Student: The target is 7,8-dihydroneopterin aldolase from a Lentisphaerota bacterium: MENYDVIRITNLSTNCIIGVLPHERTYPQRLVIGLELMCDFTVAGSSDDLADTVDYGALSQAAVAIAQKSECKLLERLATLLANHCLSYRGVKAVVVQLEKPDALPDGAVASVVMKRGGF

The starting nanobody, numbered sequentially like the target, is: QVQLQESGGGLVQAGGSLRLSCKASGILVSRNAMTWYRQAPGKERELVALILPSGRTNTVDSVKGRFTISRDNVQNTVYLEMNNLKPEDTAVYYCNAADGITLRQYWGQGTQVTVSS

Here is the predicted structure of the unmutated complex.
């Protein structure tokens, strides 16, 4: 069992083109992104140096940009793009990506896609 | 059997108003993405307004501020309030229902809107 430290980013919200239905190809809908970045905080915890940790601010901004530009049909495809992006950061050993289309179901119901990638 | 029945179209002077209705049977308007499309002669069909199962609505820029989509879940009906109508709004208006789970779509037969100058 890997014993990771975690950076958790929740409720990262944007509007983007996502889905296969004709109205989904035309109009942006709300997308909610959750990221868990599996890291090792040993050095940063000792050094108190920003250079020793993951720049999760920049990572998050780029994740939103990917969602806004990709125009994916499938949540699985967008999750793949986001996972690959997160894993490109030095210090991110594994990632969990969660994607939700909160407006697609009635009565407050939310379905999500959860994808795990990297060294679990 | 799923049916969508549009009504409320007709002839109106520029600057006037109409309310279109789309009565559904066999599906619930609350559980589908409900969309109004329009098609003018010789043109491609275009999306005008939509209401998502969550209740969130959108309208295209060309009708923003003039058209409003709404629904009545008890009557199982979707509406398009069209105000300050212009001759370029002349088209057949179609109601569409799309199920985000099954990916099935349903279309009404359309209702004609004609705006005279």

Tutor: Every structure and outcome here is computed rather than measured.

Student: The binder's Leu52 rests against target Asp103, and its Asp99 grazes target Leu21. Does Leu52→Ile/Asp99→Tyr bring stronger binding than the starting reference?

Tutor: No, predicted binding weakens sharply. No reliable pose emerges, so contacts cannot tell us which swap is responsible.

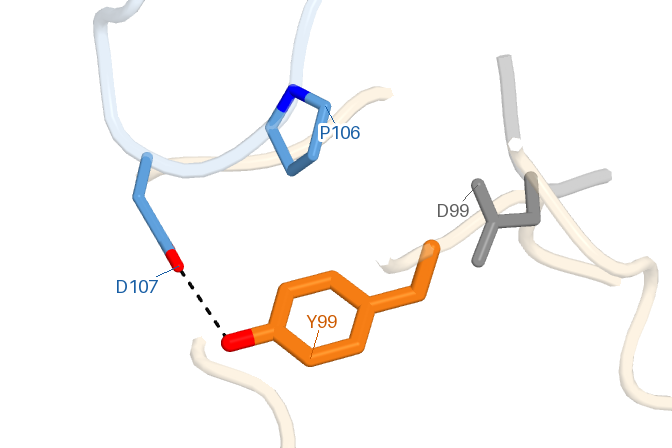
Asp99→Tyr near target Pro106 and Asp107, with the old side chain gray, the new one orange and target residues blue. Throughout, dashed lines are the polar contacts of just the one model drawn; the description keeps to bonds found in a majority of the models.

Student: Binder Ala33 touches target His23, and binder Ile101 touches target Leu105. Does Ala33→Gln/Ile101→Tyr retain less affinity than the reference?

Tutor: Yes, it is predicted to retain far less. Its placement is uncertain. Both side chains grow, so crowding is possible.

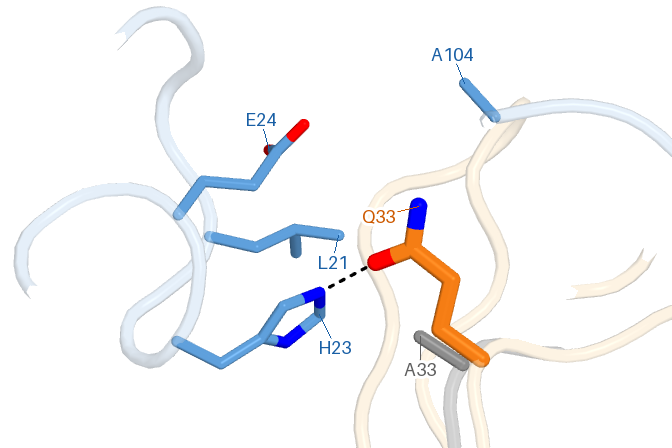
Ala33→Gln with target Leu21, His23, Glu24 and Ala104.

Student: Binder Ser54 hydrogen-bonds to target Asp103 through both backbone and side chain. Does Ser54→Asp/Ile101→Leu, which also changes the partner of target Leu105, reduce binding?

Tutor: Yes, modelled binding falls steeply. There is no dependable pose, but placing an acid beside target Asp103 plausibly turns a hydrogen bond into repulsion.

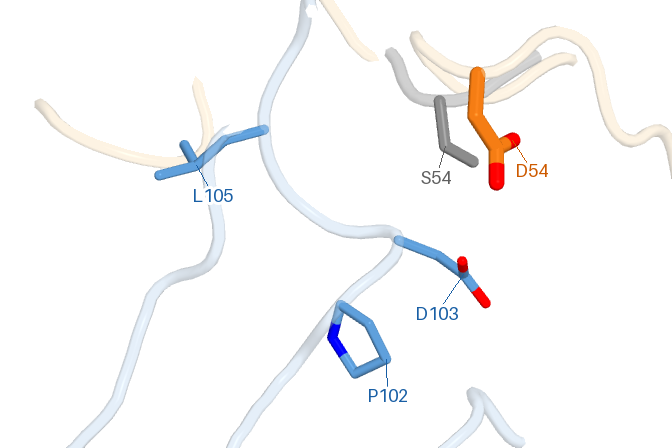
Ser54→Asp with target Pro102, Asp103 and Leu105.

Student: Binder Leu52 meets target Asp103, while binder Gly100 hardly reaches target Leu21. Does Leu52→Tyr/Gly100→Gln compromise recognition?

Tutor: No, predicted recognition improves, and this design becomes the reference. Tyr52 lies against target Gln29 and Asp103, and Gln100 reaches target Ala104. Binder Tyr37 gains a hydrogen bond to the target's His23 backbone, though binder Leu47 leaves target Thr26. The longer, polar-tipped side chains probably cover more surface, but their contributions cannot be separated.

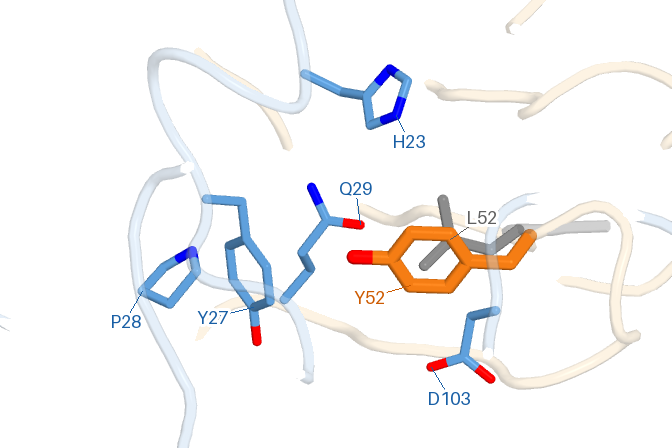
Leu52→Tyr with target His23, Tyr27, Gln29 and Asp103.

Student: Binder Gln100 now touches target Ala104, and binder Asp99 skims target Leu21. Does Asp99→Gly/Gln100→Asp strengthen binding?

Tutor: No, computed binding weakens. Gly99 remains peripheral. Asp100 forms a salt bridge with target Lys101 but sits near negatively charged target Glu24, and binder Tyr37 loses its hydrogen bond. Repulsion, or a loop loosened by glycine, may outweigh the bridge.

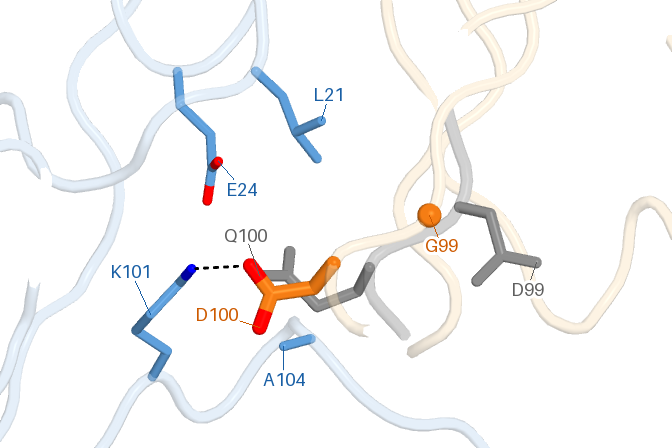
Asp99→Gly/Gln100→Asp with target Leu21, Glu24, Lys101 and Ala104.

Student: Binder Gln105 leans on target Pro22, and binder Asp99 still grazes target Leu21. Does Asp99→Asn/Gln105→Ile retain less affinity?

Tutor: No, it is predicted to hold more and becomes the reference. Both positions keep their partners, while binder Leu103 loses close contact with target Leu21. The contacts do not explain the gain. Isoleucine may suit proline's nonpolar ring better, or removing a negative charge may help.

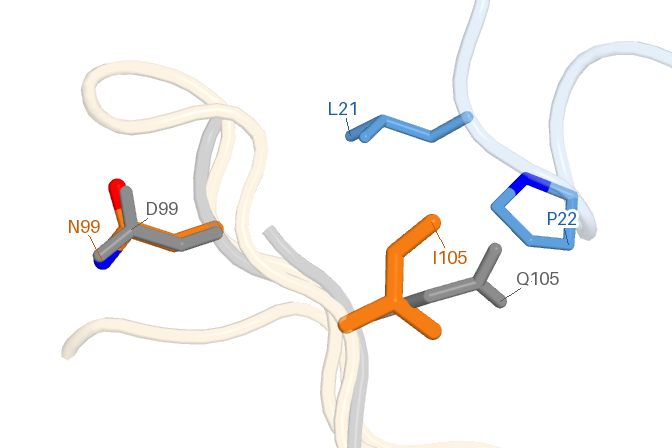
Asp99→Asn/Gln105→Ile with target Leu21 and Pro22.

Student: In the binder's CDR2 loop, Leu50 touches target His23, and Pro53 nestles against target Ala104, Leu105 and Pro106. Does Leu50→Met/Pro53→Val reduce binding?

Tutor: Yes, the predicted loss is large. Both replacements keep those partners, but binder Arg31 leaves target Pro106, and binder Gln100 loses the hydrogen bond it makes to target Lys101 in the reference. Altered side-chain shapes may shift neighbouring loops.

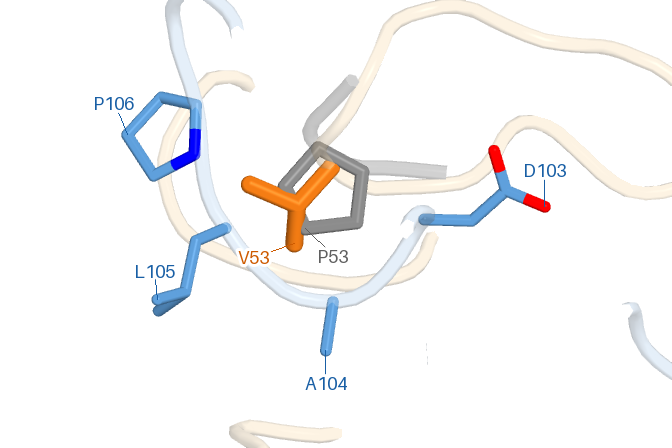
Pro53→Val with target Ala104, Leu105 and Pro106.

Student: Pro53→Tyr/Asn99→Ile replaces that same proline and the asparagine brushing target Leu21. Does it compromise recognition?

Tutor: Yes, modelled recognition suffers badly, and no trustworthy pose remains. Tyrosine may be too bulky against the target loop, although Ile99 could also contribute.

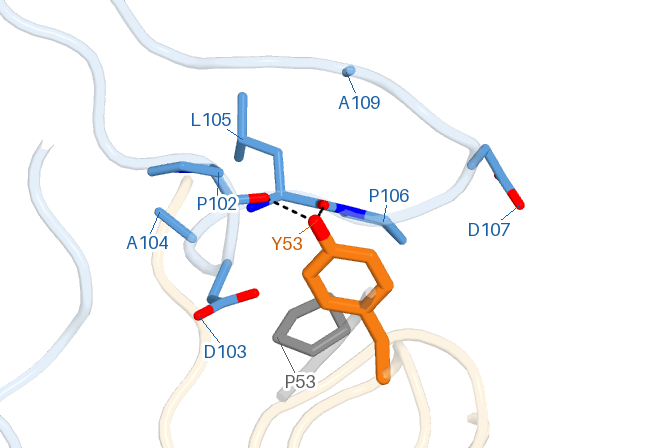
Pro53→Tyr with target Pro102 through Asp107.

Student: In the reference, binder Leu50 and Tyr52 contact target His23 and Asp103, respectively. Does Leu50→Arg/Tyr52→Arg bring stronger binding?

Tutor: No, binding is expected to weaken. Yet Arg50 hydrogen-bonds to target His23 and the backbone of target Pro28, while Arg52 hydrogen-bonds to target Gln29. Stripping water from two neighbouring positive charges may cost more than those bonds repay.

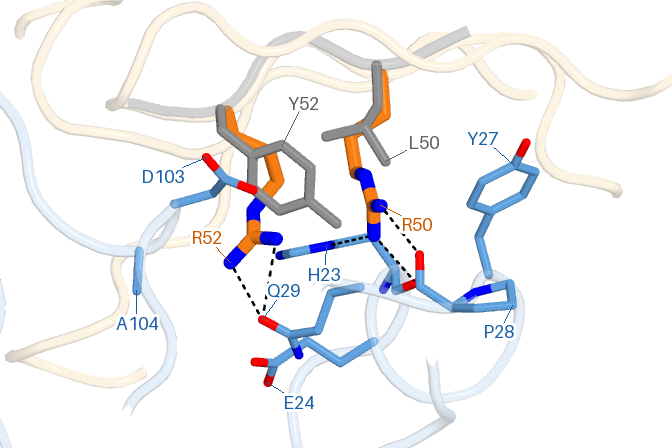
Leu50→Arg/Tyr52→Arg with target His23, Tyr27, Pro28, Gln29 and Asp103.

Student: Binder Pro53 sits against target Ala104 through Pro106, with binder Asn99 just reaching target Leu21. Does Pro53→Arg/Asn99→Thr retain less affinity?

Tutor: Yes, much less, by prediction. The binder cannot be placed with confidence. A long, charged side chain may fit poorly on that nonpolar patch, but the swap is not isolated.

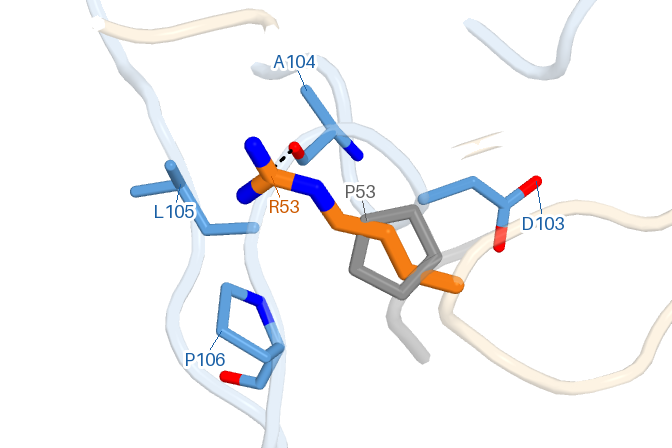
Pro53→Arg with target Asp103 through Pro106.

Student: Target Asp103 has hydrogen bonds with binder Ser54 and a salt bridge with binder Arg56, which also lies near target Arg30. Does Ser54→Asp/Arg56→Tyr reduce binding?

Tutor: Yes, it reduces computed binding. Both new residues touch target Asp103, but those bonds disappear and Asp54 brings a like charge close. Binder Gln100 trades its bond to target Lys101 for contacts with target Leu21, His23 and Glu24. Leaving the target's aspartate without its polar partners is the likely cost.

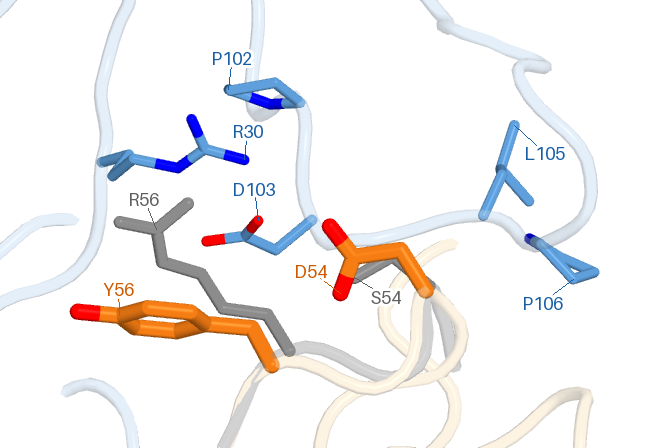
Ser54→Asp/Arg56→Tyr with target Arg30 and Asp103.

Student: Binder Asn58 rests on target Tyr27, while binder Gln100 bonds to target Lys101 and touches target Ala104. Does Asn58→Tyr/Gln100→Thr compromise recognition?

Tutor: Yes, predicted recognition declines. Tyr58 still meets target Tyr27. Thr100 touches target Leu21 and bonds to the target's Ala104 backbone instead of Lys101. Threonine's shorter reach or extra bulk at binder position 58 could be responsible.

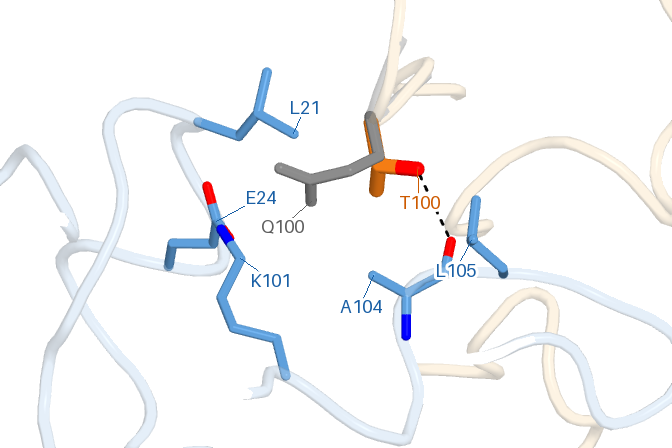
Gln100→Thr with target Leu21, Lys101 and Ala104.

Student: Binder Ser30 only brushes target Pro106, and binder Asn58 contacts target Tyr27. Does Ser30→Arg/Asn58→Gly bring stronger binding?

Tutor: Yes, stronger binding is predicted, making this the reference. The binder's Arg30 forms a salt bridge with target Asp107. Gly58 scarcely touches target Tyr27, which binder Leu50 now contacts. Binder Gln100 gains target Leu105, while binder Leu103 eases off target Val20. The charge pair, extra room around the target's tyrosine, or both may help.

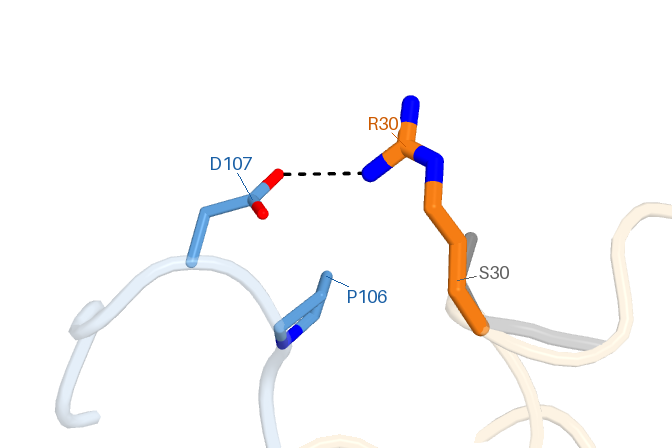
Ser30→Arg with target Pro106 and Asp107.

Student: Arg30→Leu/Pro53→Thr replaces that partner of target Asp107 and the proline against target Ala104 through Pro106. Does this design retain less affinity?

Tutor: Yes, its modelled affinity is lower. Leu30 merely grazes target Pro106, and binder Arg31 takes over the salt bridge. Thr53 bonds to the target's Leu105 backbone, but binder Ser54 loses its backbone bond to target Asp103, and binder Gln100 its bond to target Lys101. Threonine may reposition CDR2 unfavorably.

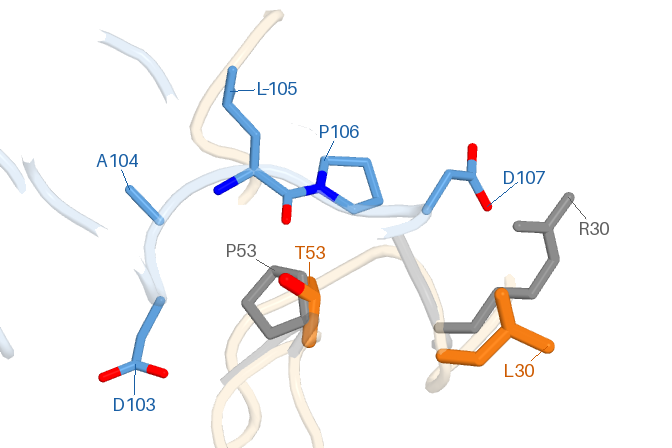
Arg30→Leu/Pro53→Thr with target Asp103 through Asp107.

Student: Binder Leu50 touches target His23 and Tyr27, and binder Gly58 skims the latter. Does Leu50→Phe/Gly58→Asn reduce binding?

Tutor: Yes, expected binding drops. Phe50 keeps both partners, and Asn58 hydrogen-bonds to target Tyr27. However, binder Tyr37, Leu47 and Tyr52 lose interactions with target His23, Tyr27 and Gln29, respectively. Added bulk may push this target segment away.

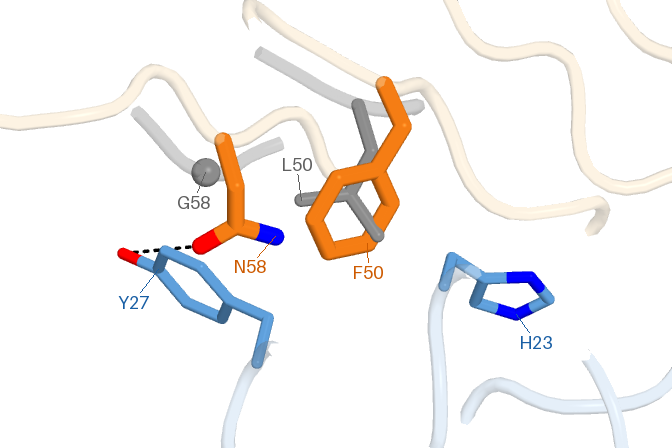
Leu50→Phe/Gly58→Asn with target His23 and Tyr27.

Student: Binder Leu103 lightly touches target Val20 and Leu21, while binder Pro53 covers target Ala104 through Pro106. Does Pro53→Leu/Leu103→Tyr compromise recognition?

Tutor: Yes, computed recognition is poorer. Leu53 keeps proline's partners, and Tyr103 sits more closely against target Val20 and Leu21. But binder Tyr37 and Gln100 lose their hydrogen bonds, suggesting that accommodating the larger residues disturbs the fit elsewhere.

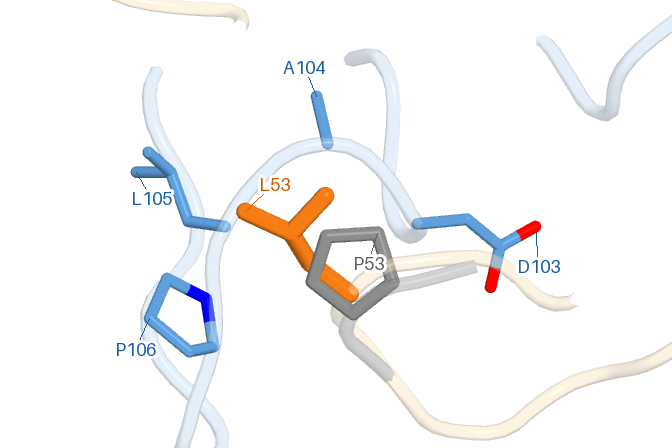
Pro53→Leu with target Ala104, Leu105 and Pro106.

Student: Pro53→Ala/Ile105→Asn changes the same proline and the isoleucine on target Pro22. Does it bring stronger binding?

Tutor: No; predicted binding roughly matches the reference, which stays. Ala53 touches target Leu105 and Pro106, and Asn105 keeps target Pro22. Binder Arg30 loses its salt bridge, while binder Leu103 regains target Val20. Alanine may be small enough to fit, though opposing effects could also cancel.

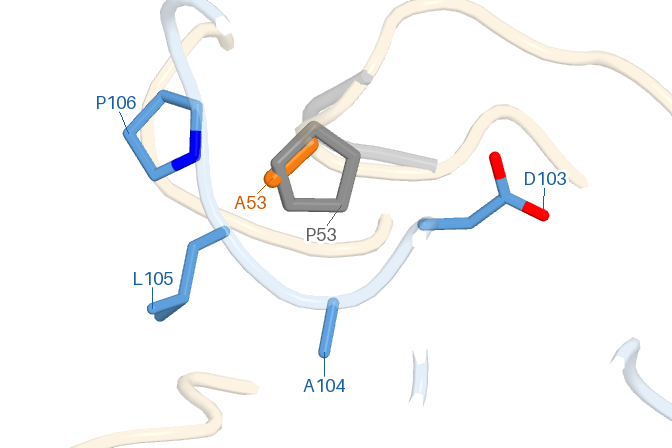
Pro53→Ala with target Ala104, Leu105 and Pro106.

Student: With binder Pro53 against target Ala104 through Pro106 and binder Gly58 grazing target Tyr27, does Pro53→Thr/Gly58→Glu retain less affinity?

Tutor: Yes, predicted affinity is far lower. Thr53 bonds to the backbones of target Asp103, Ala104 and Leu105, and Glu58 bonds to target Tyr27, yet binder Ser54 again loses its backbone bond. A shifted loop and a partly buried acid could outweigh the added bonds.

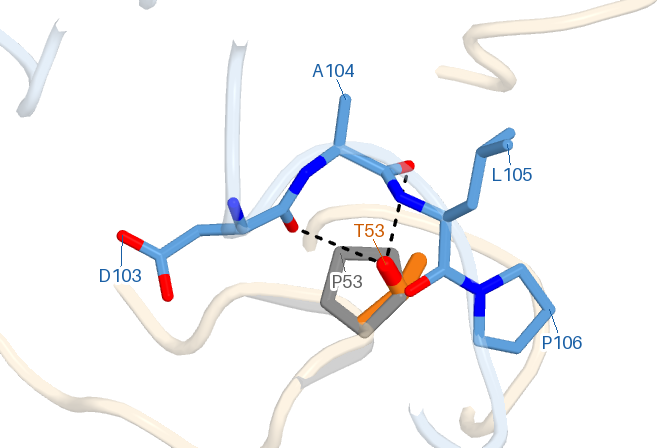
Pro53→Thr with target Asp103 through Pro106.

Student: Which design is best overall?

Tutor: The one carrying Ser30→Arg/Leu52→Tyr/Asn58→Gly/Asp99→Asn/Gly100→Gln/Gln105→Ile. It has a confidently modelled interface and is predicted to bind far better than the start: QVQLQESGGGLVQAGGSLRLSCKASGILVRRNAMTWYRQAPGKERELVALIYPSGRTGTVDSVKGRFTISRDNVQNTVYLEMNNLKPEDTAVYYCNAANQITLRIYWGQGTQVTVSS

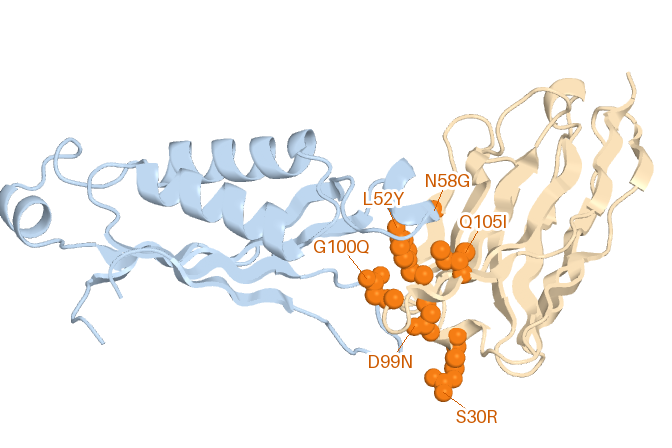
The whole final complex, with the target pale blue, the binder pale orange and side chains that differ from the start as orange spheres.

Student: What does this target want from a binder?

Tutor: The predictions favor gripping two target stretches, though paired swaps make each residue's role an inference.

Along target Lys101 through Asp107, they favor binder Ser54 and Arg56 as polar partners for target Asp103, with binder Tyr52 alongside. Binder position 53 suits compact proline, or perhaps alanine, and binder Ile101 supplies a nonpolar contact to target Leu105. The binder's long, neutral Gln100 reaches target Lys101, while its Arg30 pairs with target Asp107, a bridge that may be dispensable.

Along target Leu21 through Tyr27, they favor modest nonpolar side chains, namely binder Ala33, Leu47, Leu50, Ala98 and Ile105, although asparagine seems tolerated at the last. Binder Tyr37 and Thr59 add hydrogen bonds, and binder Gly58 leaves room for target Tyr27.

They disfavor acids at binder positions 54 and 100, branched or bulky residues at 53, and larger side chains at 50 and 58. They also argue against adding hydrogen bonds at the expense of the backbone pairing between binder Ser54 and target Asp103.